# Nanobody design against a DUF3861 family protein

The starting design is a nanobody that sits, mainly through CDR3, on a largely helical face of a DUF3861 family protein from Alphaproteobacteria. All structures and effects on binding described here are computed, not measured.

Target: MPYRYRIAVEEIGAEAVAKEPLVFEVTNHDDLLHILKLVQEKRVVPAEEAVELTVGLKLFAEVLLRHRAKPPFADFFPHVKEFMQQLKRYQP

Starting design: QVQLQESGGGLVQAGGSLRLSCAAAGRITSDYAFGWFRQAPGKEREFVGTMYLSDGSTYYADSVKGRFIISRDNAKNTVYLQMNSLKPEDTAVYYCAADIAIATHEEFFDYWGQGTQVTVSS

Backbone model:
């Protein structure tokens, strides 16, 4: 079953005024919480930064996959594949 | 390194069943996923299903859901695809792939078998 997520980006802090958050839904074949654990276990970054890395990587990579044959994405996609390979093989 | 070999393909009548095997050699850890993919003549390769080794969970393409079952030998070196209620549109070369389960899209699997042919006659 595909995993579905609602993602909200809300400005916080002293100067945040009544702005509507950016809210959108995505579907993923993978459990993002499971992937987060794998990334944290690799210790490529501190555990709290792994959240940013995992969410960012999965959202970015899925868009790149859909458009990988067209500029500007086509020239960049091999670098994404290389990064993913390095992440998978990373040893602390 | 991981080496994969599929087996069990062949000719089968519509409505029949077939079980494919994916034998793995090399270092396979619980962080791995196995994917099954297929390619029919003149078509692009398509996703069939995935098994995550960490907890045994599985996910299937809608076109095969309820008919195909991915399972694993307790020895952990072989993954199976049980194909039931086969249809002519299931005719394809079937591939298994494996890698650490950070990304399971076919573009991100580095280890692939050579493929095994499945032909379903009407």
């Amino acid at each position: 079953m595909p995993y579905r997520y609602r993602i909200a980006v809300e400005e916080i802090g002293a100067e945040a005024v009544a702005k509507e958050p950016l809210v959108f839904e995505v579907t993923n074949h993978d459990d993002l919480l499971h992937i987060l654990k794998l990334v944290q276990e690799k210790r490529v970054v501190p555990a709290e930064e792994a959240v940013e890395l995992t969410v960012g990587l999965k959202l970015f990579a899925e868009v790149l996959l859909r458009h990988r044959a067209k500029p500007p994405f086509a020239d960049f996609f091999p670098h994404v594949k290389e990064f993913m390979q390095q992440l998978k093989r990373y040893q602390p | 390194q991981v080496q994969l070999q599929e087996s069990g393909g062949g000719l089968v009548q519509a409505g029949g069943s077939l079980r494919l095997s994916c034998a793995a050699a090399g270092r396979i850890t619980s962080d791995y996923a196995f994917g099954w993919f297929r390619q029919a003549p003149g078509k692009e390769r398509e996703f069939v299903g995935t098994m995550y080794l960490s907890d045994g969970s599985t996910y299937y393409a809608d076109s095969v859901k309820g008919r195909f079952i991915i399972s694993r030998d307790n020895a952990k070196n072989t993954v199976y695809l049980q194909m039931n209620s086969l249809k002519p549109e299931d005719t394809a070369v079937y591939y298994c792939a494996a890698d650490i389960a950070i990304a399971t899209h076919e573009e991100f699997f580095d280890y692939w078998g050579q493929g095994t042919q499945v032909t379903v006659s009407s």

Numbering is sequential along each chain, not by an antibody scheme. Binder I102, A103 and F108 cover a hydrophobic stretch that includes target L38, L65, F77 and M84. Binder D99, E107 and D110 pair with the basic target residues R68, K81, K88 and R89, while binder Y52 and T104 hydrogen-bond to target D30. Each round makes substitutions in the binder and is compared with the parent sequence, the best design up to that point.

Round 1. I100P/E107H lowers predicted affinity. Binder P100 still touches target K88, but H107 trades the glutamate's salt bridges with target R68 and K81 for a hydrogen bond to R68. Losing the charge may be the cost, though proline could also constrain the loop. The parent stays.

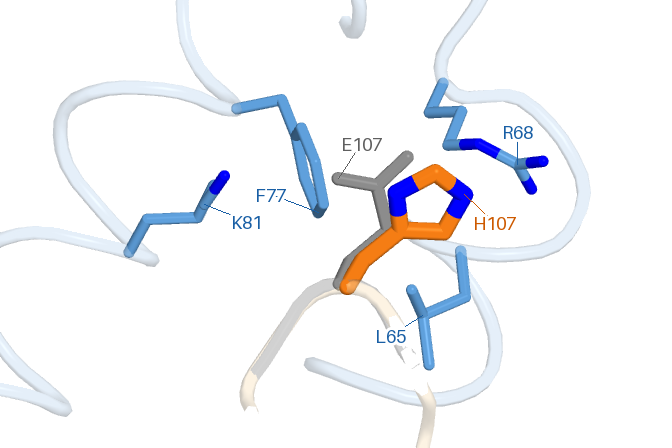
E107H beside target L65, R68, F77 and K81, with the old side chain gray, the new one orange and target residues blue. Each close-up shows one of several predicted models, with close polar atoms joined by dashes; the text goes by what most predictions agree on, which may be fewer bonds.

Round 2. A33S/A103S leaves predicted affinity about the same, and is not kept. Binder position 33 has no lasting target contact as either residue. At 103, alanine rests against target M84, whereas serine only grazes D30, K58 and M84, so the added hydroxyls appear to contribute little.

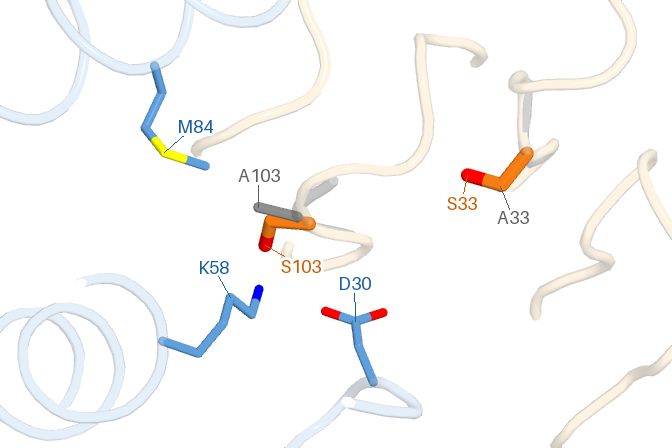
A103S and A33S, shown with target D30, K58 and M84.

Round 3. A103F/D110K is expected to be a stronger binder and becomes the parent sequence. Where alanine reached only target M84, binder F103 also meets H29, A61, E62 and L65. Binder K110 gives up the aspartate's salt bridges to target K88 and R89 and puts a positive charge near R89. The ring's broader packing probably explains the gain, although the substitutions are not tested separately.

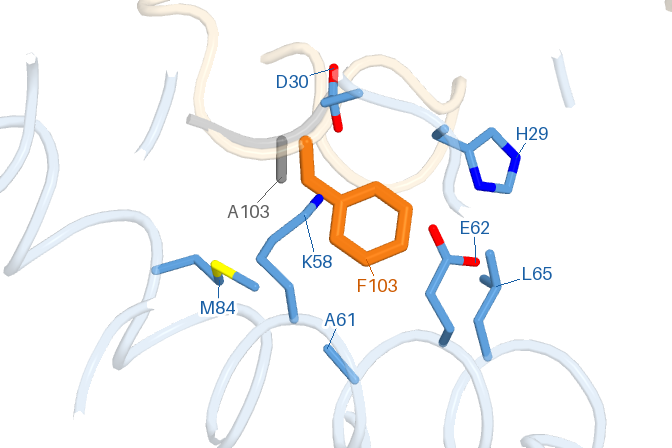
A103F among target H29, D30, K58, A61, E62, L65 and M84.

Round 4. F103H/H105Y/F108A/K110Y is much less likely to bind, by the model, and is dropped. No reliable placement emerges, so the new contacts are unknown. Binder F103 becomes more polar, and F108 loses the ring that lay against target F77, K81 and M84; either could undermine the hydrophobic centre.

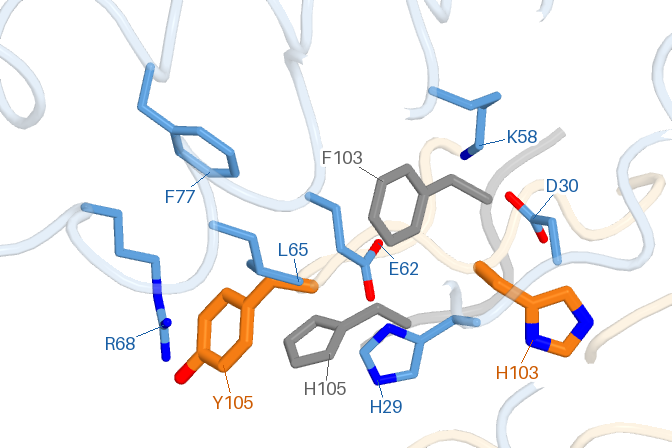
F103H and H105Y, shown with target H29, D30, K58, E62, L65, R68 and F77.

Round 5. With Y52F/D99N/F103Y/T104E, predicted affinity decreases sharply, and the parent stays. The model cannot settle on a binding mode. The variant removes binder Y52's hydroxyl and D99's charge, and puts an acid where T104 hydrogen-bonded to acidic target D30. Any of these, or the hydroxyl added at 103, could be responsible.

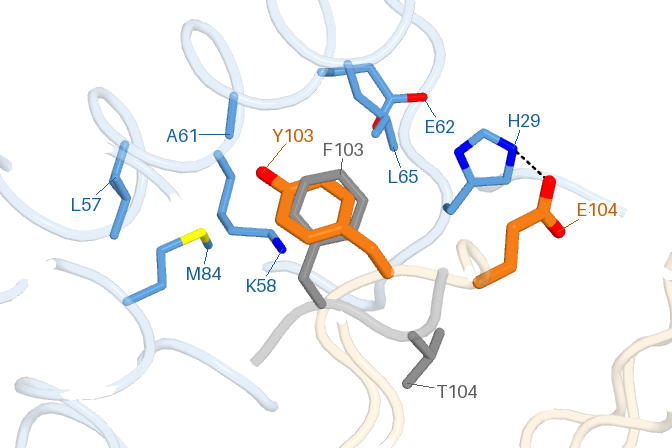
F103Y and T104E, shown with target H29, L57, K58, A61, E62, L65 and M84.

Round 6. D99Q alone makes predicted affinity far lower and is discarded. In the parent, binder D99 forms salt bridges with target K88 and R89 and a hydrogen bond to Q85. The variant's placement is uncertain, which suggests that a longer, neutral side chain cannot stand in for this short acid.

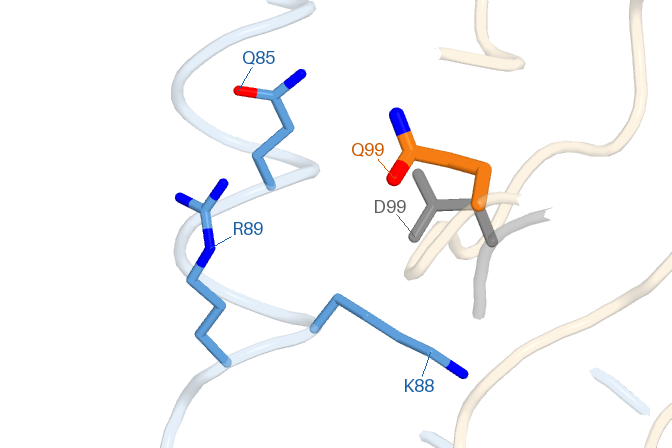
D99Q near target Q85, K88 and R89.

Round 7. I100L/I102F/T104N/K110D is expected to be a weaker binder, so the parent stays. Binder L100 keeps its contact with target K88, F102 newly reaches I35, V39 and M84, and D110 restores a salt bridge to R89. However, binder N104 loses threonine's hydrogen bonds to the target H29 backbone and, through its side chain, to D30. Hydrogen bonds from binder D99 and Y111 also disappear, and these losses may outweigh the gains.

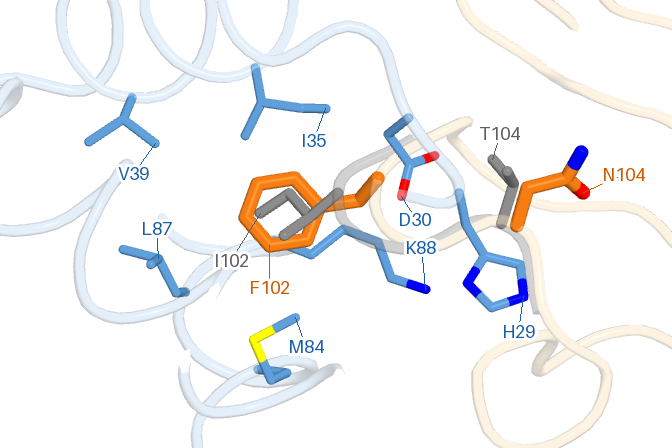
I102F and T104N with target H29, D30, I35, V39, M84, L87 and K88.

Round 8. Y59R increases predicted affinity and is carried forward. The tyrosine touched target P2, whereas the arginine lies along M1, Y3 and H29 and hydrogen-bonds to the H29 backbone. Neighbouring binder Y60 gains a backbone hydrogen bond with target M1. The long, flexible donor seems to fasten CDR2 beside the target's N-terminus.

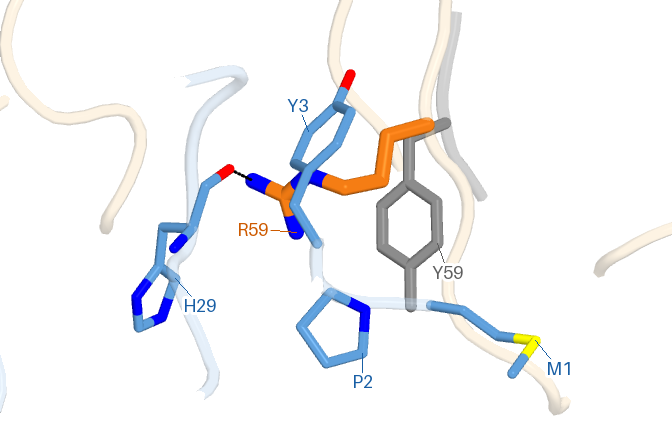
Y59R beside target M1, P2, Y3 and H29.

Round 9. For D31E/F103A/F108L/Y111N, predicted affinity is much lower, and the parent is retained. Binder E31 gains a salt bridge to target K42, and position 111 remains marginal. Binder A103 keeps target M84 but loses the ring's other packing, while L108 exchanges M84 for L65. Shrinking both aromatics probably leaves this surface poorly filled.

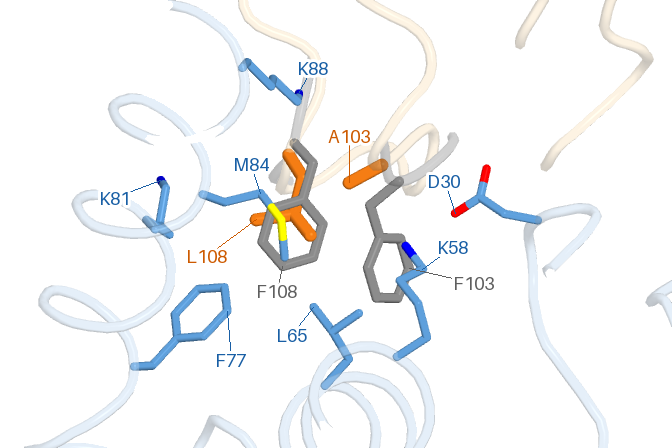
F108L and F103A with target D30, K58, L65, F77, K81, M84 and K88.

Round 10. T29S/D55S/T58A/I102D is more likely to bind, by the model, and becomes the parent sequence. Binder positions 29, 55 and 58 have little or no target contact before or after. Binder D102 keeps isoleucine's backbone hydrogen bond to target K58, and adds contact with M84 and a salt bridge to K88. That charge pairing is the likeliest source of the gain, though it is not isolated.

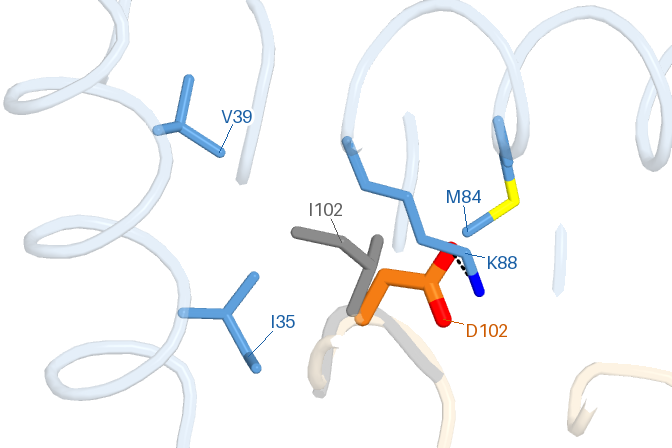
I102D with target I35, V39, M84 and K88.

Round 11. Predicted affinity decreases steeply with F103Y/H105S/E107I/K110H, which is set aside. No dependable complex is modelled. Binder E107's salt bridges to target R68 and K81 are no longer possible, and serine offers less surface than H105 presented to target H29 and L65. The individual effects cannot be separated.

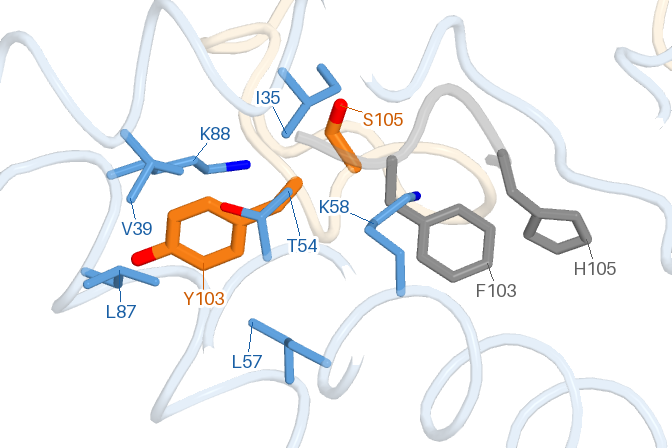
F103Y and H105S, superimposed on the parent's pose, with target I35, V39, T54, L57, K58, L87 and K88.

Round 12. R59Y/H105D is expected to be a much weaker binder and is not kept. Binder Y59 still hydrogen-bonds to the target H29 backbone, but contact with Y3 is lost, as is binder Y60's bond to target M1. Binder D105, replacing a histidine that lay against target H29 and L65, pairs with K58 but sits close to acidic D30 and E62. Repulsion there may compound the reversal of round 8.

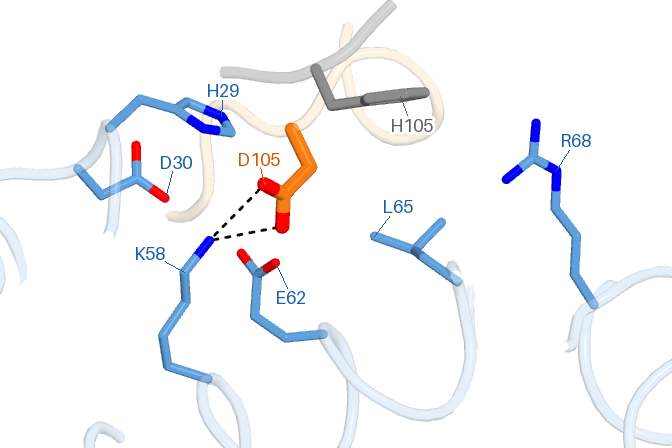
H105D among target H29, D30, K58, E62, L65 and R68.

Round 13. Y52Q/D99T/E107D/Y111W makes binding far less likely, by the model, and the parent stays. The variant's position on the target is unresolved. It removes binder Y52's ring from target D30, D31 and H34, shortens the acid at 107 and neutralises D99. The last change echoes round 6 and might be enough by itself.

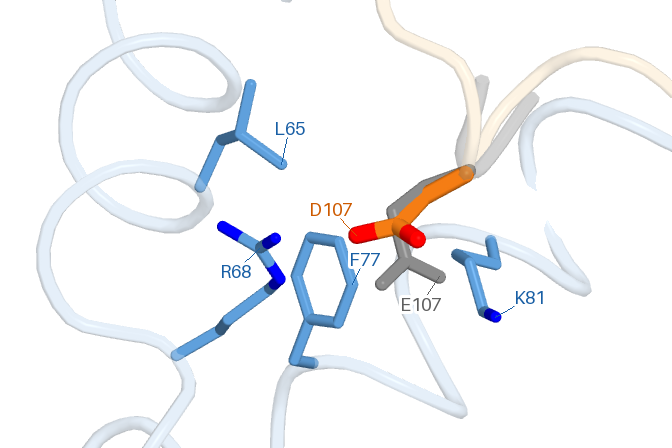
E107D, superimposed on the parent's pose, with target L65, R68, F77 and K81.

Round 14. F103M/H105I gives a much lower predicted affinity and is dropped. Binder I105 keeps histidine's contacts with target H29 and L65. Binder M103 retains target A61 and M84 but loses H29, E62 and L65, suggesting that a flexible hydrophobic chain fills this site less well than a flat ring.

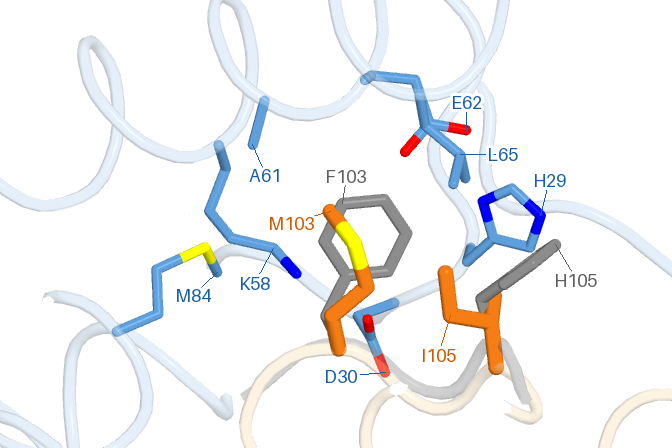
F103M and H105I with target H29, D30, K58, A61, E62, L65 and M84.

Round 15. S54G/R59F/D102N/T104H causes a large decrease in predicted affinity, leaving the parent in place. The model finds no convincing arrangement. Binder S54 only brushed target H34, so the likelier causes are the loss of binder R59's hydrogen-bonding side chain, D102's charge beside target K88, or T104's hydroxyl beside target D30.

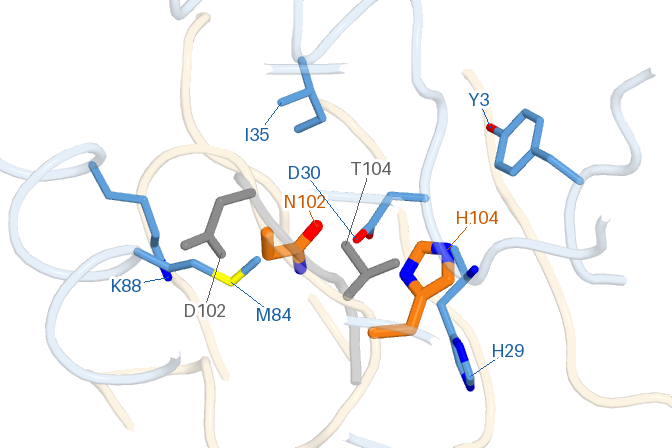
D102N and T104H with target Y3, H29, D30, I35, M84 and K88.

Round 16. With Y52I/F103E, predicted affinity is far lower, and the parent is retained. Binder I52 touches only target H34, losing tyrosine's hydrogen bonds to D30 and the D31 backbone. Binder E103 gains a salt bridge to target K58 but leaves A61, E62 and L65 and approaches acidic D30. The new charge pair apparently cannot make up for losing both rings.

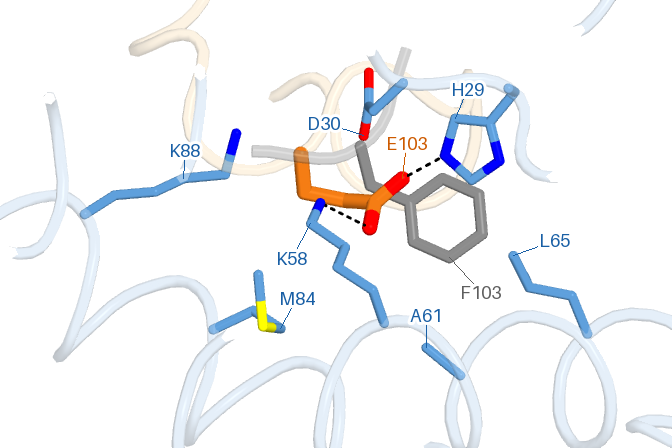
F103E with target H29, D30, K58, A61, L65, M84 and K88.

The best design overall comes from round 10 and carries T29S/D55S/T58A/Y59R/I102D/A103F/D110K. Its modelled interface is confident, and its predicted affinity is far higher than that of the starting design.

Final design: QVQLQESGGGLVQAGGSLRLSCAAAGRISSDYAFGWFRQAPGKEREFVGTMYLSSGSARYADSVKGRFIISRDNAKNTVYLQMNSLKPEDTAVYYCAADIADFTHEEFFKYWGQGTQVTVSS

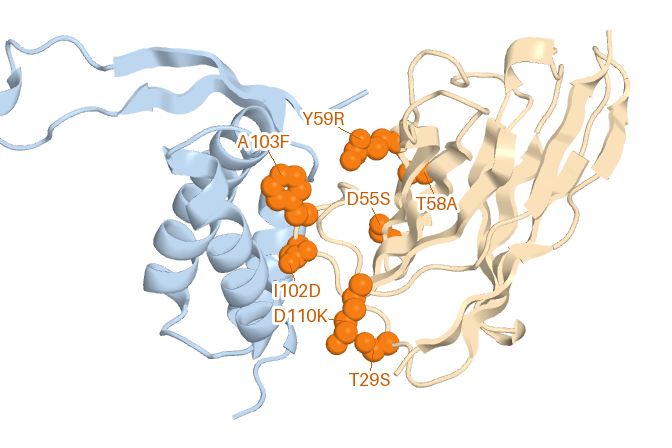
The final complex, with the target pale blue, the binder pale orange and side chains that differ from the start as orange spheres.

Against this target, the predictions favor an aromatic centre with well-placed polar groups around it. The centre is binder F103, against target H29, A61, E62, L65 and M84, and binder F108, against target F77, K81 and M84. Acids at binder 99 and 102 suit target K88, with D99 also reaching R89, and glutamate at 107 suits target R68 and K81. Binder Y52 and T104 supply hydroxyls to target D30, and arginine at binder 59 engages target Y3 and H29.

Single substitutions support only D99 and R59; the other preferences are inferred from combined changes, and K110 has no demonstrated benefit of its own. The predictions argue against neutralising binder 99, 102 or 107, shrinking the central rings, or replacing F103, even with tyrosine. They also disfavor acids at binder 103 to 105, near target D30 and E62, even when a salt bridge to target K58 forms.